# Editing an antibody Fv against a T9SS type A sorting domain-containing protein

Target, from Chryseobacterium scophthalmum: MILYNNPNNGNFSLKGNILEKETCTIKLYDMTGKFIHSQTLEKNKSQNIYLKEKLIRGTYMVQVNDSKNNNLANIKMIVKN

Starting Fv, numbered sequentially along each chain: VH: QVQLVQSGAEVKKPGSSVKVSCKASGGSFLNGIFSWVRQAPGQGLEWMGWINVKLGVTNYAQKFQGRVIITADESSNTAYMELNSLKSEDTAVYYCAKTWYIYTDPDNPKGQKLNVIWGQGTMVTVSS VL: DIVLTQTPLSLPVSLGDQASISCRSSQSLVDYLGDNELHWYLQKPGQSPKLLIYKASNRASGVPDRFSGSGSGTDFTLKISRVEAEDLGVYFCSQLLYNRPVTFGAGTKLELK

All structures, and all gains, losses or ties in binding, are computed rather than measured.

## Round 1: heavy-chain P109I, light-chain D35Y

Heavy-chain Pro109 rests on target Phe35, and light-chain Asp35 forms a salt bridge with target Lys34. The variant is predicted to bind about as strongly as the template (the best design so far), which stays. Ile109 only grazes Phe35 and Tyr35 finds no steady partner, but new heavy-chain hydrogen bonds to target Lys27, Tyr29 and Gly33 may compensate.

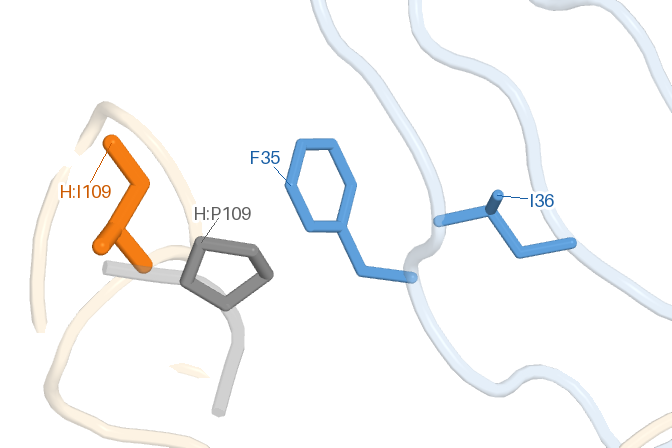
Heavy-chain P109I by target Phe35 and Ile36, with the old side chain gray, the new orange and target residues blue. Only one of the repeated predictions is pictured each time, with dashes for its possible hydrogen bonds; the description keeps to bonds found in a majority of the models.

## Round 2: heavy-chain V57I, light-chain E37L

Heavy-chain Val57 touches target Met31 and Lys76; light-chain Glu37 pairs with target Lys34. In predicted binding, the edits are neither a gain nor a loss, and are dropped. Ile57 keeps the same partners, while Leu37 gives up the salt bridge. Neighboring aspartates may suffice to balance Lys34.

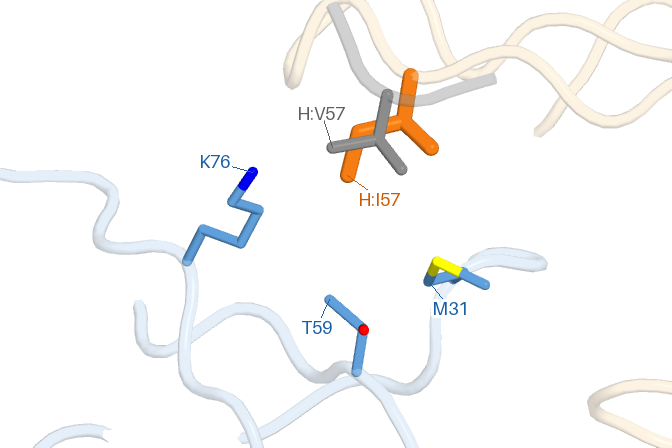
Heavy-chain V57I with target Met31, Thr59 and Lys76.

## Round 3: heavy-chain N52I

Asn52, in CDR-H2, lies against target Met31 and hydrogen-bonds to its backbone. If N52I is introduced, binding is expected to weaken, so Asn52 stays. Isoleucine still touches Met31, but its side chain cannot hydrogen-bond, and light-chain Asn99 also loses its bond to that backbone. This spot seems to need a polar partner.

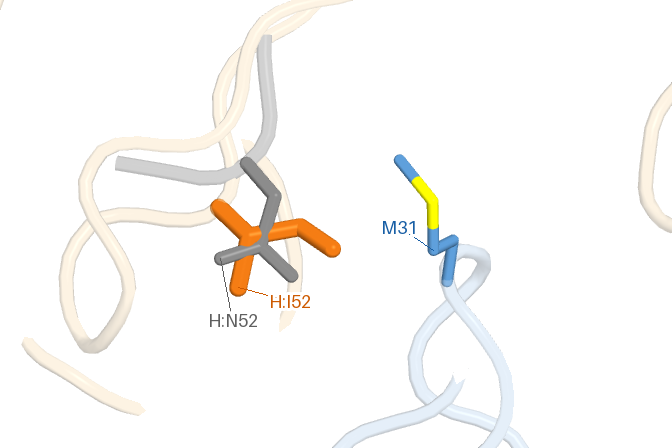
Heavy-chain N52I beside target Met31.

## Round 4: heavy-chain Y101S, light-chain Y32M

Heavy-chain Tyr101 covers target Thr32, Gly33 and Lys34; light-chain Tyr32 meets target Ile36 and Leu55. Checked in silico, the pair looks like an upgrade and becomes the template. Ser101 makes little contact, while Met32 reaches target Leu55, Ile56 and Tyr60. Flexible methionine may fit this hydrophobic patch better, though neither edit is tested alone.

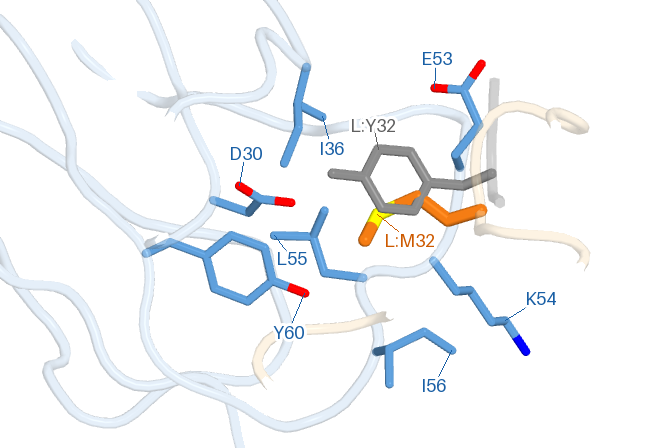
Light-chain Y32M among target Ile36, Leu55, Ile56 and Tyr60.

## Round 5: heavy-chain S101H

Ser101, in CDR-H3, only brushes target Gly33 and Lys34. The binder bearing S101H is predicted to engage the target less tightly than the template, and is set aside. His101 packs against both residues and hydrogen-bonds to target Thr32. However, heavy-chain Tyr103 loses its bond to target Lys27, and heavy-chain Lys54 and Leu55 leave target Asn74, perhaps outweighing the local gain.

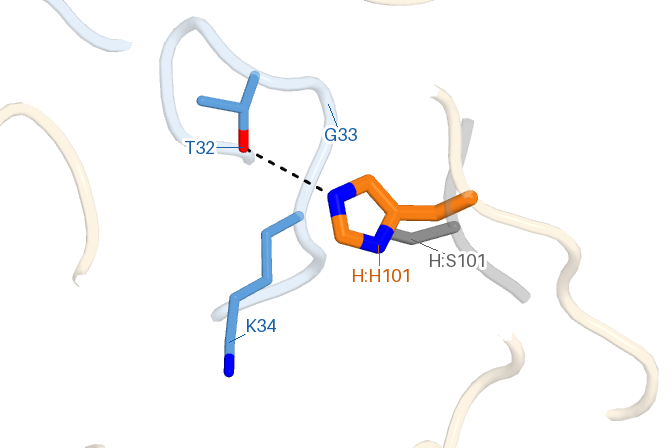
Heavy-chain S101H with target Thr32, Gly33 and Lys34.

## Round 6: light-chain D31I and L33Y

In CDR-L1, Asp31 forms a salt bridge with target Lys34, and Leu33 leans on the same lysine. Computed for this pair: much weaker binding, so the template stands. Tyr33 gains hydrogen bonds with target Ile36 and Glu53, but Ile31 cannot pair with Lys34, and light-chain Met32 leaves target Tyr60. The lost charge is a plausible, unconfirmed cause.

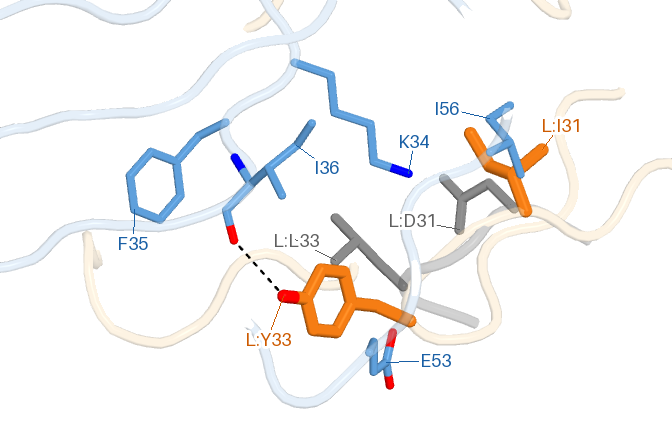
Light-chain D31I and L33Y near target Lys34, Ile36 and Glu53.

## Round 7: heavy-chain G32Y, light-chain L33I and L96K

Heavy-chain Gly32 skims target Thr32 and Gly33. Light-chain Leu33 touches target Lys34, and light-chain Leu96 touches target Thr32. The variant is predicted to bind far less strongly than the template and is discarded. No reliable complex emerges, leaving no contacts to interpret. Added bulk or a buried charge near target Thr32 could be responsible.

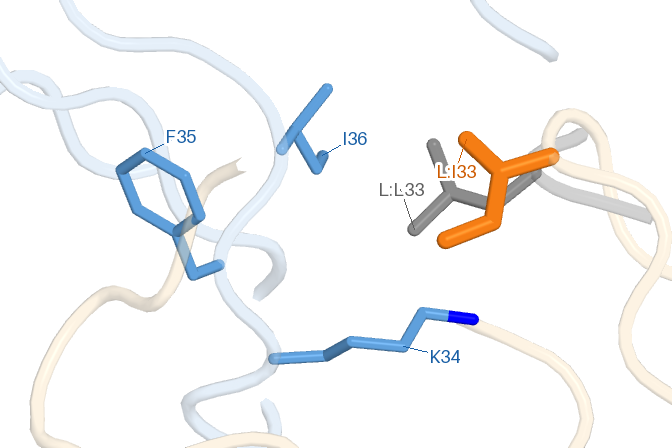
Light-chain L33I, laid onto the template's pose, with target Lys34, Phe35 and Ile36.

## Round 8: heavy-chain L55R and Y103I, light-chain D31T

Heavy-chain Leu55 contacts target Met31, Met61, Asn74 and Lys76. Heavy-chain Tyr103 touches target Phe35 and bonds to Lys27, while light-chain Asp31 pairs with target Lys34. In predicted binding, this is a large step backward and is not kept. The binder cannot be placed with confidence. Arginine near target Lys76 and the loss of Asp31's charge are both suspects.

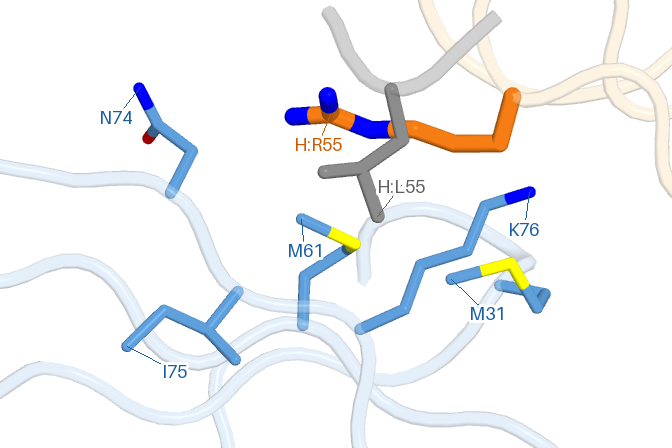
Heavy-chain L55R with target Met31, Met61, Asn74 and Lys76.

## Round 9: heavy-chain S101K

Ser101 sits in faint contact with target Gly33 and Lys34. With S101K introduced, binding is expected to weaken sharply, so the template is unchanged. The modelled arrangement is too uncertain to read, but a long, positive side chain would plausibly repel target Lys34.

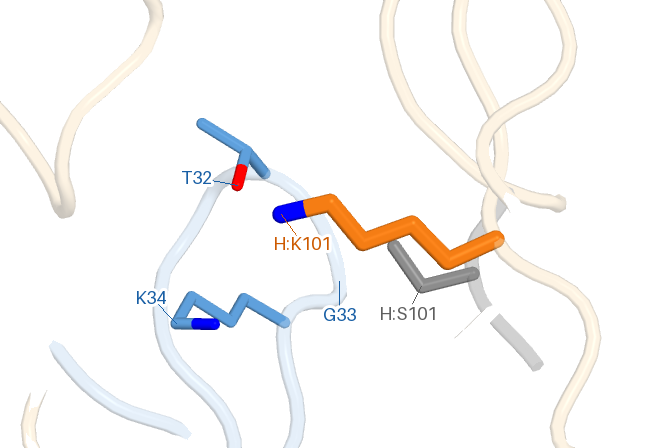
Heavy-chain S101K near target Thr32, Gly33 and Lys34.

## Round 10: heavy-chain S101H, I102T and Y103S

Ser101 grazes target Gly33 and Lys34, Ile102 has no steady partner, and Tyr103 contacts target Lys27 and Phe35. In silico, the trio looks like an upgrade and becomes the template. His101 repeats its round 5 contacts, Thr102 stays clear of the target, and Ser103 hardly reaches Phe35. Heavy-chain Pro109 and light-chain Leu33 now touch target Ile36. Since histidine alone scored as a loss, one or both smaller neighbors probably let the loop settle around it.

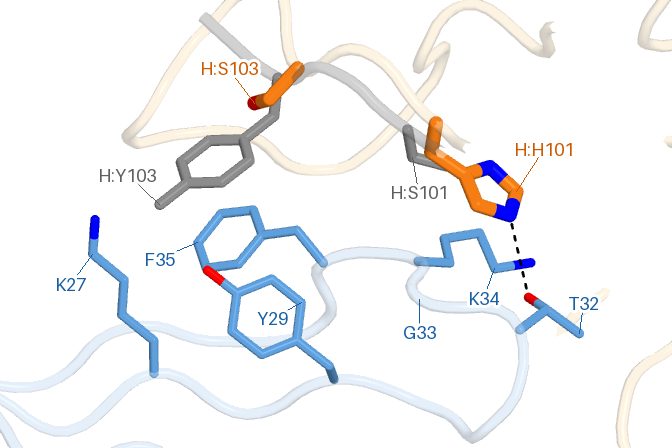
Heavy-chain S101H and Y103S with target Lys27, Thr32, Gly33, Lys34 and Phe35.

## Round 11: heavy-chain I33S, light-chain Y98F

Heavy-chain Ile33 rests on target Thr32. Light-chain Tyr98 contacts target Asp30, Met31, Gly58 and Thr59, hydrogen-bonding to the Thr59 backbone. The variant is predicted to engage the target about as tightly as the template, which stays. Ser33 keeps only slight contact, and Phe98 loses the bond while shifting toward target Ile56 and Tyr60. Neither original side chain appears essential.

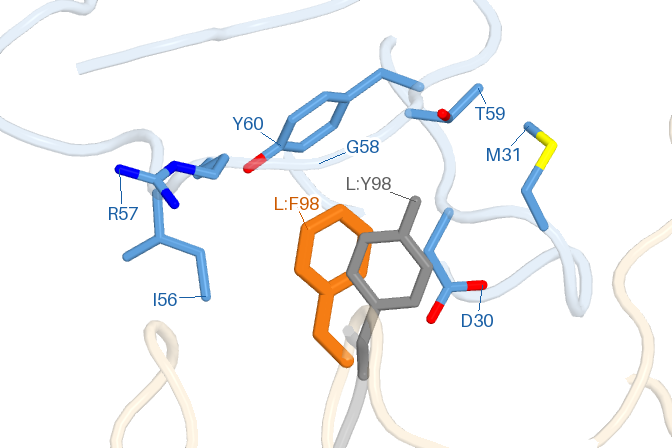
Light-chain Y98F among target Asp30, Ile56, Gly58, Thr59 and Tyr60.

## Round 12: light-chain Y98A

Tyr98, in CDR-L3, spreads across target Asp30, Met31, Gly58 and Thr59. Computed for Y98A: tighter binding, making it the new template. Ala98 touches only Asp30, but light-chain Leu96 regains target Thr32, and heavy-chain Leu55 regains target Asn74 and Lys76. Removing the ring may let the surrounding loops seat better.

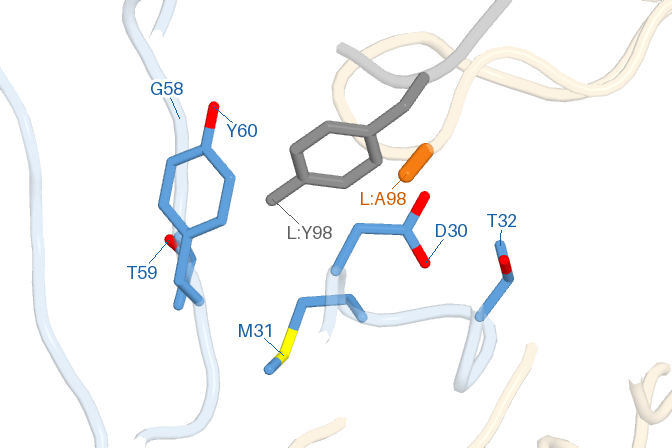
Light-chain Y98A with target Asp30, Met31, Gly58 and Thr59.

## Round 13: heavy-chain I33T, K54N and L55T

Ile33 touches target Thr32, Lys54 touches target Met61, and Leu55 spans target Met31, Met61, Asn74 and Lys76. The variant is predicted to bind far less strongly than the template and is dropped. Thr33 keeps its contact, but Asn54 and Thr55 scarcely reach Met61. These short, polar side chains probably leave the methionines poorly covered.

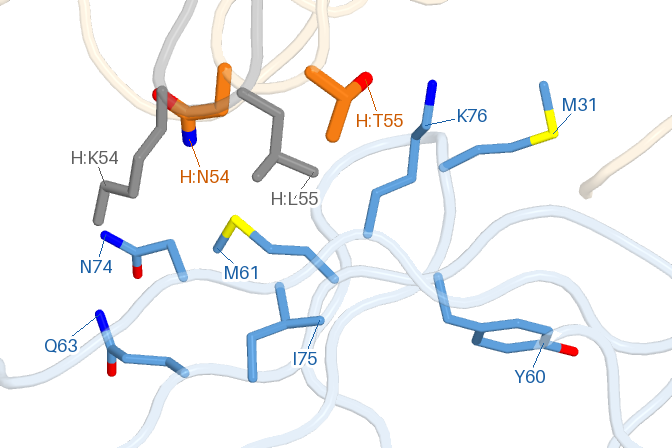
Heavy-chain K54N and L55T near target Met31, Met61, Asn74 and Lys76.

## Round 14: heavy-chain K54L and T99I, light-chain M32Y

Heavy-chain Lys54 lies on target Met61, and heavy-chain Thr99 grazes target Thr32. Light-chain Met32 contacts target Ile36, Leu55, Ile56 and Tyr60. In predicted binding, the set is a step backward and is not kept. Leu54 adds target Asn74 and Ile99 changes little, but Tyr32 retains only Ile36. Losing that hydrophobic coverage is the likeliest cause, consistent with round 4.

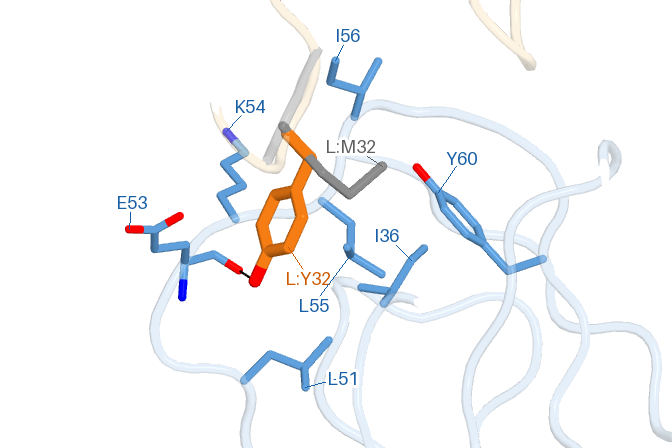
Light-chain M32Y with target Ile36, Leu55, Ile56 and Tyr60.

## Round 15: heavy-chain I33R and L55Y

Ile33 meets target Thr32, while Leu55 lies against target Met31, Met61, Asn74 and Lys76. If both edits are introduced, binding is expected to weaken greatly, so the template stands. Arg33 still touches Thr32, and Tyr55 keeps the methionines and gains a backbone hydrogen bond with Lys76. Yet heavy-chain Lys54 loses target Met61 and light-chain Leu96 loses target Thr32, suggesting the added bulk displaces neighbors.

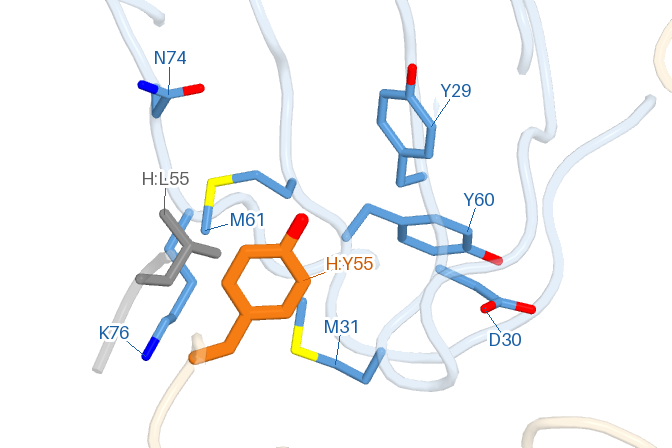
Heavy-chain L55Y among target Met31, Met61, Asn74 and Lys76.

## Final design

The best design comes from round 12 and is predicted to bind far better than the start, with a confidently modelled interface. It carries heavy-chain Y101H, I102T and Y103S, and light-chain Y32M and Y98A.

Final sequence: VH: QVQLVQSGAEVKKPGSSVKVSCKASGGSFLNGIFSWVRQAPGQGLEWMGWINVKLGVTNYAQKFQGRVIITADESSNTAYMELNSLKSEDTAVYYCAKTWHTSTDPDNPKGQKLNVIWGQGTMVTVSS VL: DIVLTQTPLSLPVSLGDQASISCRSSQSLVDMLGDNELHWYLQKPGQSPKLLIYKASNRASGVPDRFSGSGSGTDFTLKISRVEAEDLGVYFCSQLLANRPVTFGAGTKLELK

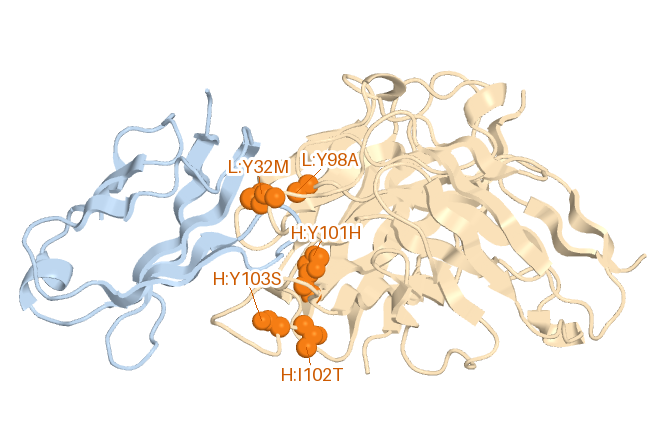
The final complex, target pale blue and binder pale orange, with side chains that differ from the start as orange spheres.

## What the target wants

The predictions favor enclosing the target's Asp30–Ile36 stretch with both chains. On the heavy chain, they favor Asn52 bonding to the target's Met31 backbone, with Trp50 and a medium-sized hydrophobe like Leu55 covering that methionine. His101 suits target Thr32 when accompanied by the smaller Thr102 and Ser103, and Pro109 and Gln112 cover target Phe35.

On the light chain, they favor acidic side chains near target Lys34, apparently Asp31 above all. Flexible Met32 suits the target's Ile36, Leu55, Ile56 and Tyr60 patch, and a small side chain suits position 98.

They argue against lysine at heavy-chain 101 and against removing the hydrogen bond at heavy-chain 52. Less certainly, because these edits come in combinations, they disfavor replacing heavy-chain Leu55 or light-chain Asp31, and adding bulk or positive charge around target Thr32.